# Designing a minibinder for an HPt domain-containing protein

The target is an HPt domain-containing protein from unclassified Desulfobacteraceae.

Target sequence: MNLRKLSKNLGLEEEEYLELFELFVESSMEDLNKLWFAIDIASTEKVARIAHSLKGASLNLGLNEFEEIAKAIAKTARNGQLEKTAQLAKTLQEKLDNAVGC

Starting binder: SEVRRLIRELLDLVEDILRDFPDDPHMLAIARDLIYLAEELIAALEDDDIDDDDIREIYRGARRDYVLAYRLYRALRRRQRRQ

Backbone model:
């Protein structure tokens, strides 16, 4: 993930984007914790709501890959495919962890 | 209430985006998402049987998306005004 490219795509200075990105990371870590709990209790409605919020946050930052995974989480949860939903949530968690490490 | 105020803030931001960035596909996509969030909050207010925890979750998610969208809008407006 290249912050310089991402900021340029949105028309922002890197420092402006970094401020938004830090808020995104913090809120997305919280959302992921709640997402795992919602999956554990098999609440497809809660899974879909949390995933939609993650999708919206990803959209704001121009994070297309995160946005697409979040869309898929919401869709698979609505279809009752919670095994696939958990796999997608794991993928999203890994990508977010890697973004923090960078 | 906090929910009704957030609905107004979401729709005010949508109006600002449509006025100031009418040709920016990314900002227009954000505006559509903000409308969805406002509709979700309105539906929650109209649901007499909704759990308070569900309302809080919907509110919290919408508020976080609003803050990010608002901060992005403000940053882009500052750059636009310099030109």
């Amino acid at each position: 993930m290249n912050l310089r490219k991402l900021s340029k795509n949105l028309g922002l200075e890197e420092e402006e984007y970094l401020e938004l990105f830090e808020l995104f990371v913090e809120s997305s870590m919280e959302d992921l914790n709640k997402l795992w709990f919602a999956i554990d209790i098999a609440s497809t409605e809660k899974v879909a709501r949390i995933a939609h919020s993650l999708k919206g946050a990803s959209l704001n930052l121009g994070l297309n890959e995160f946005e697409e995974i979040a869309k898929a989480i919401a869709k698979t949860a609505r279809n009752g495919q919670l095994e696939k939903t958990a796999q997608l949530a794991k993928t999203l968690q890994e990508k977010l962890d890697n973004a923090v490490g960078c | 209430s906090e929910v009704r105020r957030l609905i107004r803030e979401l729709l005010d931001l949508v109006e600002d985006i449509l006025r100031d960035f009418p040709d920016d596909p990314h900002m227009l996509a954000i505006a559509r998402d903000l409308i969805y969030l406002a509709e979700e909050l309105i539906a929650a207010l109209e649901d007499d049987d909704i759990d308070d925890d569900d309302i809080r979750e919907i509110y919290r998610g919408a508020r976080r998306d609003y803050v990010l969208a608002y901060r992005l809008y403000r940053a882009l407006r500052r750059r636009q005004r310099r030109q």

All structures here are computer models, and the effects on binding are predicted from them rather than measured.

## 1. What does L68→I do in the binder's third helix?

The calculation disfavors it, so the starting design remains the reference. Leucine rests against target L23, A57 and N60, whereas isoleucine keeps N60 and trades the others for F24 and L61. Both side chains are hydrophobic and equal in size, which suggests that branching near the backbone suits this spot less well.

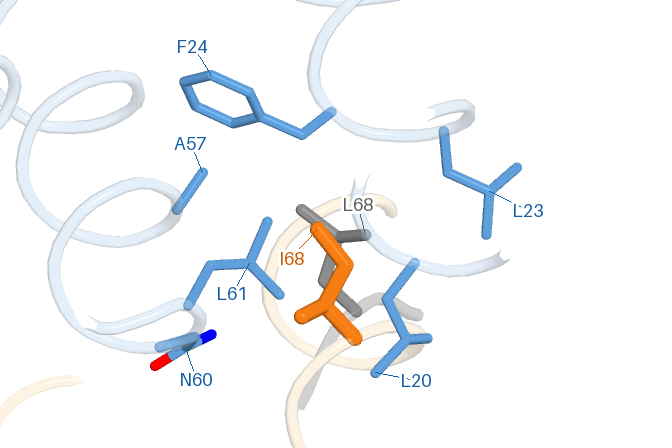
L68→I, with the old side chain in gray, the new one in orange, and target residues including L23, F24, A57, N60 and L61 in blue. Only one of the repeated predictions is pictured each time, with dashes for its possible hydrogen bonds; the description keeps to bonds found in a majority of the models.

## 2. How do L10→T and A75→L fare together?

This candidate is favored by the calculation and becomes the reference. Binder position 10, in helix 1, has no lasting contact with the target in either form. In helix 3, A75 only grazes target L12 and E16, while leucine settles against both and reaches L20.

Binder D65 and A69 also gain hydrogen bonds to the target. Better coverage of the target's leucines is a plausible cause, although the two changes are not tested separately.

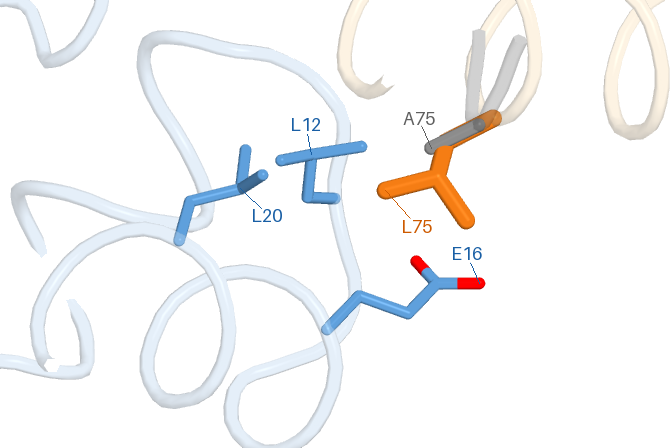
A75→L beside target L12, E16 and L20.

## 3. What happens when L68→I is made in this new reference?

It is again disfavored, and leucine stays. As before, isoleucine gives up target L23 and A57 and meets F24. The backbone of binder A69 also loses its hydrogen bond to target N60, while that of binder D65 gains one. The repeated result points to a local preference for leucine's shape.

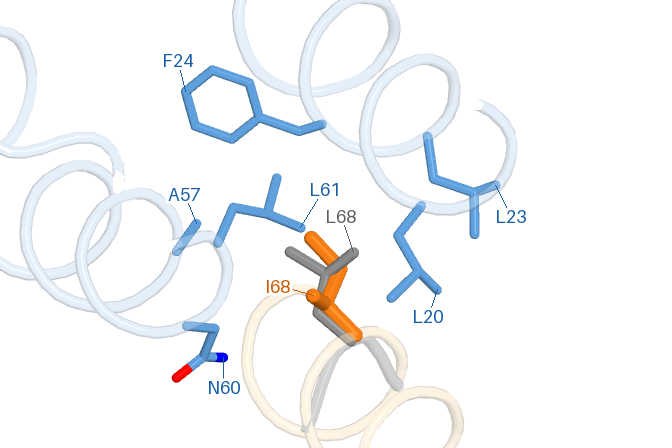
L68→I among target L20, L23, F24, A57, N60 and L61.

## 4. What comes of pairing E40→K with L72→V?

The pair is disfavored by the calculation, and neither change is kept. In helix 2, E40 lies against target R49, but lysine finds no steady partner, perhaps because the positive charges repel. In helix 3, L72 covers target L12 and L20, whereas the shorter valine only brushes L20 and N60. Either loss could account for the result.

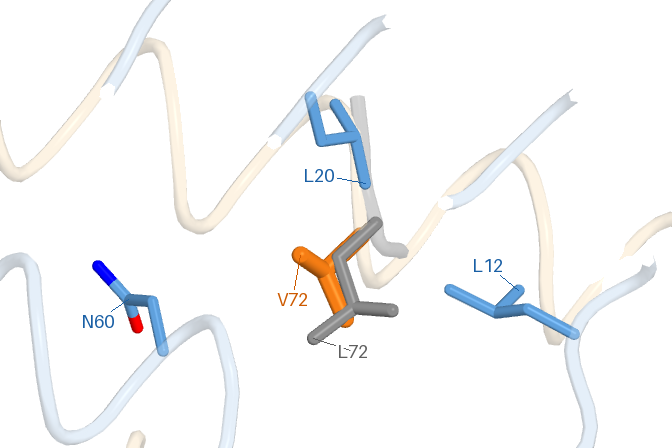
L72→V near target L12, L20 and N60.

## 5. How does the design respond to H26→F in helix 2?

The calculation strongly disfavors this candidate, leaving the reference as it is. Histidine touches target L10 and forms a hydrogen bond with the backbone of target L59. Phenylalanine touches both residues, but its ring cannot make that bond. The missing polar link is a likely cause, though binder E40 and L72 also lose contact with target R49 and L12, respectively.

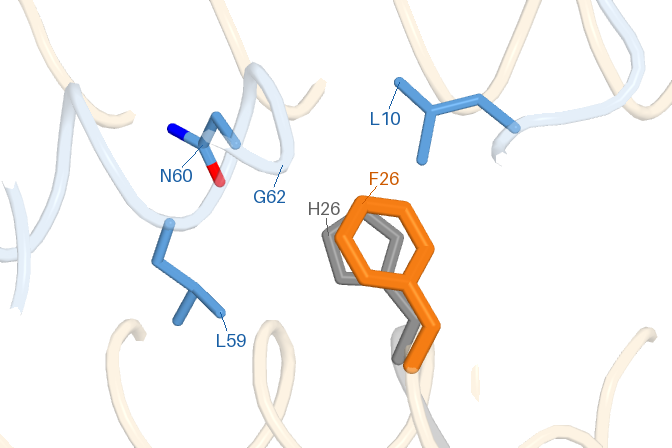
H26→F with target L10, L59, N60 and G62.

## 6. What is the effect of L75→N in helix 3?

Asparagine is disfavored, so L75 is retained. Leucine spans target L12, E16 and L20, and asparagine keeps only E16. The small polar amide appears to surrender hydrophobic contact without supplying a strong interaction in return.

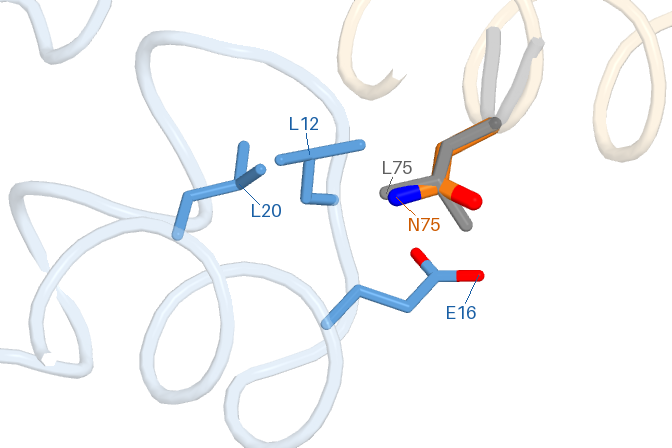
L75→N alongside target L12, E16 and L20.

## 7. Where does H26→N leave the design?

It is strongly disfavored by the calculation, and histidine stays. Asparagine can form hydrogen bonds in principle, but here it misses the backbone of target L59 and scarcely reaches target L10. Taken with the phenylalanine result, this suggests that the site needs both histidine's reach and its well-placed ring nitrogen.

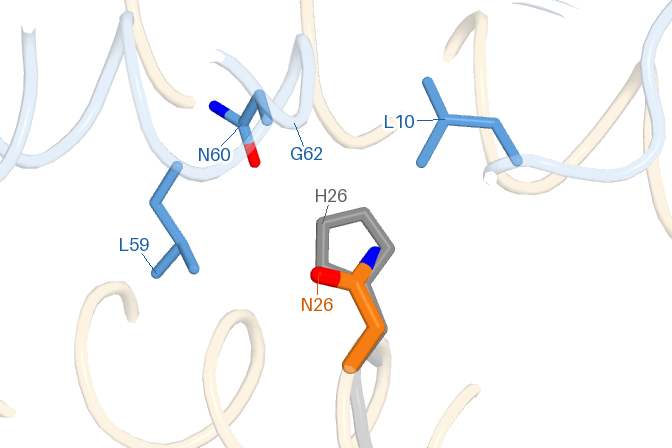
H26→N in the vicinity of target L10, L59, N60 and G62.

## 8. What follows from G61→L in helix 3?

The calculation favors it, making this candidate the reference. Glycine offers only a backbone hydrogen bond to target S53. Leucine preserves that bond and lays its side chain against target R49, I50 and S53.

Nearby, binder D65 shifts from target G56 and A57 to a hydrogen bond with S53. Leucine probably helps by filling space that glycine leaves empty, and it is also generally better suited to a helix.

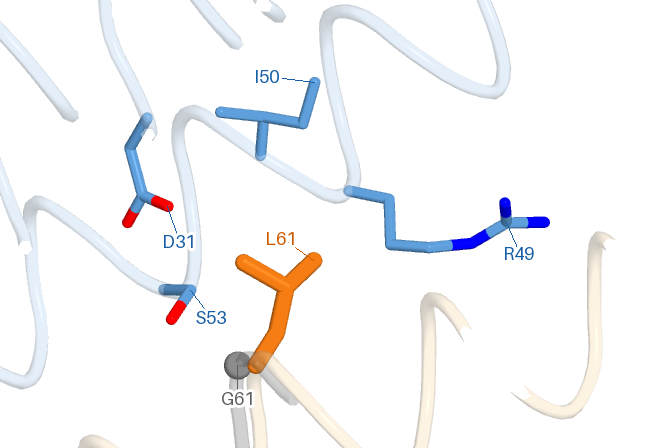
G61→L facing target D31, R49, I50 and S53.

## 9. How does D65→N, one helical turn along, compare?

Asparagine is favored and is carried forward in the reference. Aspartate touches target S53 and forms a hydrogen bond with it. Asparagine bonds to both the side chain and the backbone of that serine and leans on target A57, although binder L61 loses its own bond to S53. The amide can donate hydrogen bonds, which a carboxylate cannot, and it may also be easier to bury.

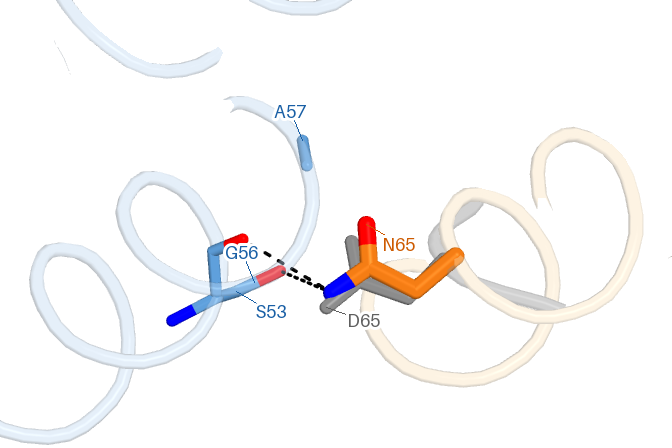
D65→N next to target S53, G56 and A57.

## 10. What do E57→W and I58→D do in combination?

Together these helix 3 changes are disfavored, and both are dropped. Tryptophan exchanges the salt bridge between E57 and target R49 for contact with target K34 and I50. Aspartate keeps the contact that I58 has with R49 and adds a salt bridge to it.

Meanwhile, binder D54 and R60 lose their bridges to target R49 and D31, respectively. The charged network may be weakened overall, but neither change can be singled out.

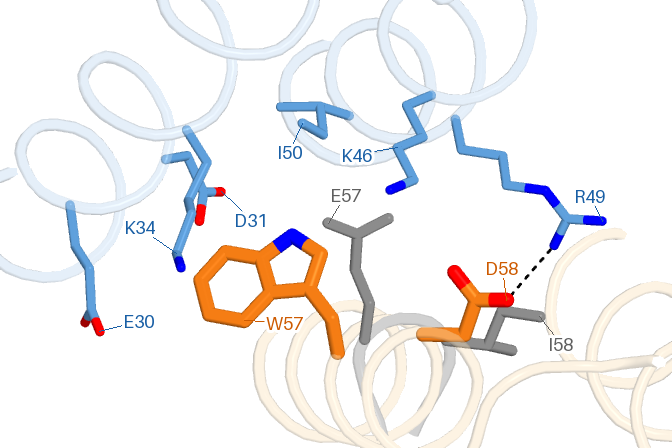
E57→W and I58→D with target residues including D31, K34, R49 and I50.

## 11. Does I30→V in helix 2 make a difference?

The calculation has no clear preference, so I30 remains. Isoleucine touches target L59 and N60, and the smaller valine touches only N60. Binder H26 gains a hydrogen bond to the backbone of target N60, which may offset the loss.

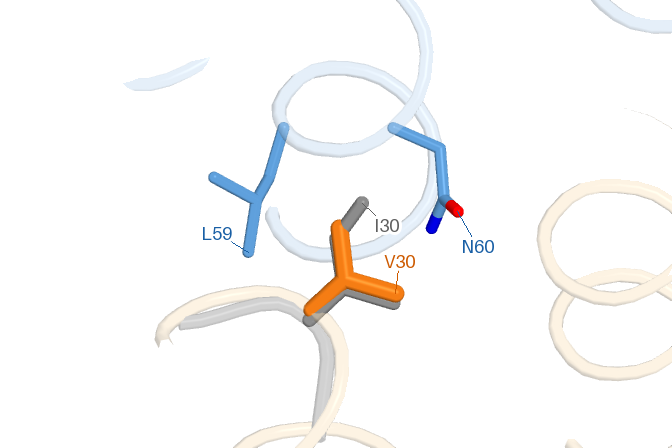
I30→V beside target L59 and N60.

## 12. How does a candidate with N65→M and L76→F fare?

It is strongly disfavored by the calculation, and the reference stands. Methionine lies along target S53, G56 and A57 but lacks asparagine's hydrogen bonds to S53. Neighboring binder R64 also loses its hydrogen bond to target S27.

Farther along helix 3, position 76 touches target L12 as either leucine or phenylalanine. The contacts make position 65 the likelier cause, without excluding a cost from the bulkier ring at 76.

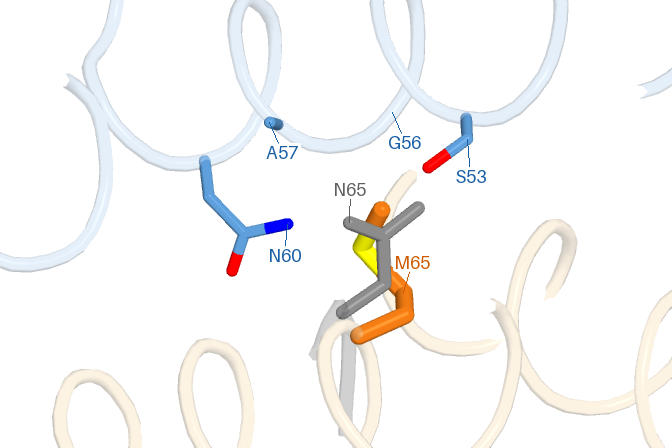
N65→M against target S53, G56, A57 and N60.

## 13. What happens with R64→K in helix 3?

The outcome is about level, and arginine is kept. It forms hydrogen bonds with target S27 and S53, touches A57 and makes a salt bridge with D31. Lysine retains S27 and D31, loses S53 and A57, and adds a bridge to target E30. Either positive side chain seems able to serve this acidic patch.

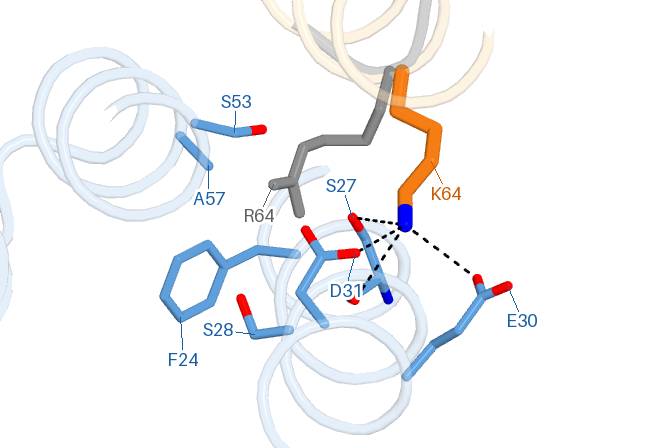
R64→K among target residues including S27, E30, D31, S53 and A57.

## 14. What does R71→I do in the same helix?

It is neither favored nor disfavored, so the reference keeps R71. Arginine lies against target L20 and L23 with no salt bridge. Isoleucine touches only L20, which binder L75 no longer reaches. These contacts do not explain why the losses carry no clear cost.

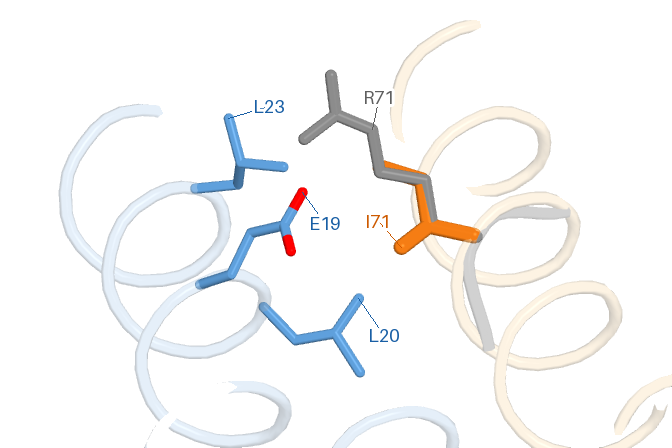
R71→I near target E19, L20 and L23.

## 15. How does I58→L compare with the reference?

The calculation treats the two about equally, and I58 stays. Both side chains rest against target R49, so the position of the branch appears to matter less here than at binder position 68. Elsewhere, binder L68 gains contact with target L23, while binder N65 loses a hydrogen bond to target S53.

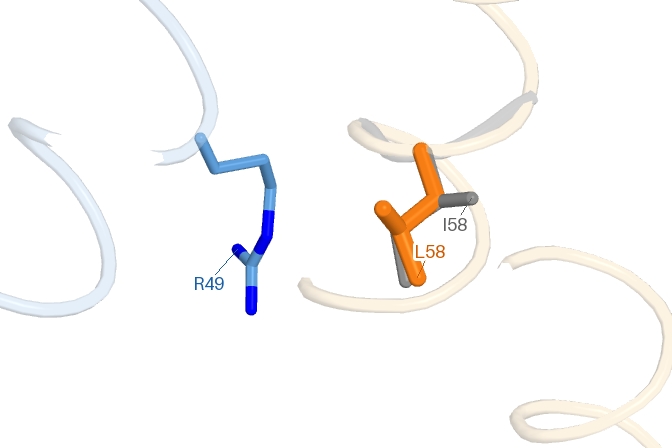
I58→L next to target R49.

## 16. What is the result of L75→R?

The prediction is essentially unchanged, and leucine is retained. Arginine leaves target L12 and L20, stays against E16 and forms a salt bridge with E19. That charge pairing may repay the lost hydrophobic contact, which would explain why arginine is tolerated where asparagine is disfavored.

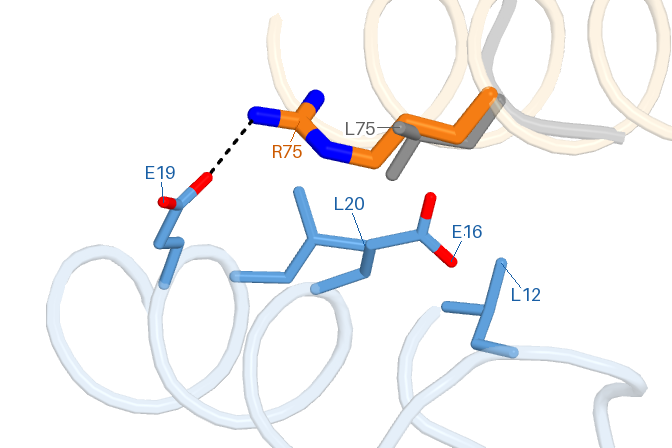
L75→R with target L12, E16, E19 and L20.

## 17. What comes of L72→I in helix 3?

The calculation leans neither way, and the reference keeps L72. Isoleucine holds on to target L20 and exchanges L12 for N60. Some neighboring hydrophobic contacts disappear, while binder H26 gains a hydrogen bond to the backbone of target N60. The gains and losses may roughly cancel.

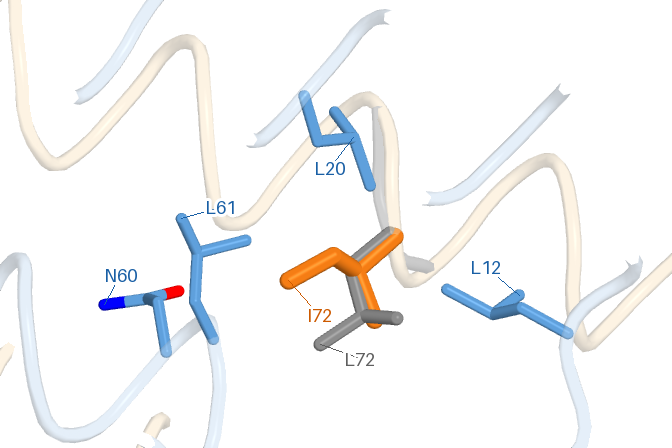
L72→I amid target L12, L20, N60 and L61.

## Which design comes out best?

The best design carries L10→T, G61→L, D65→N and A75→L. The calculation strongly favors it over the start, and its interface is predicted with confidence.

Final binder: SEVRRLIRETLDLVEDILRDFPDDPHMLAIARDLIYLAEELIAALEDDDIDDDDIREIYRLARRNYVLAYRLYRLLRRRQRRQ

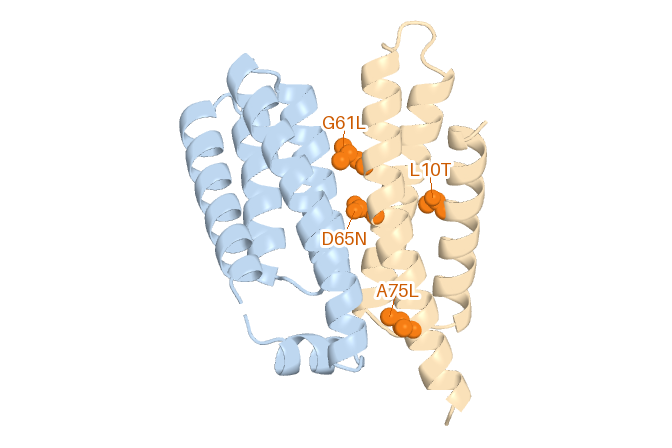
The whole final complex, with the target in pale blue, the binder in pale orange and the side chains that differ from the start as orange spheres.

## What does this target want from a binder?

The predictions favor hydrophobic contact along binder helix 3, supported by precisely placed hydrogen bonds from helices 2 and 3. The preferred polar residues are H26, which bonds to the backbone of target L59, and N65, which bonds to target S53.

Leucine is preferred at binder position 61, against target R49, I50 and S53, and at 68, against target A57, N60 and L61. Near target L12 and L20, binder position 72 accepts leucine or isoleucine, and 75 accepts leucine or an arginine that reaches target E19.

Complementary charges complete the modelled interface: arginine or lysine at binder position 64 meets target D31, and binder D54 and E57 meet target R49. Binder positions 30, 58 and 71 tolerate valine, leucine and isoleucine, respectively.

The predictions argue most strongly against phenylalanine or asparagine at binder position 26, and against N65→M combined with L76→F. They also disfavor isoleucine at 68, asparagine at 75, E40→K with L72→V, and E57→W with I58→D, although each pair is judged only as a whole.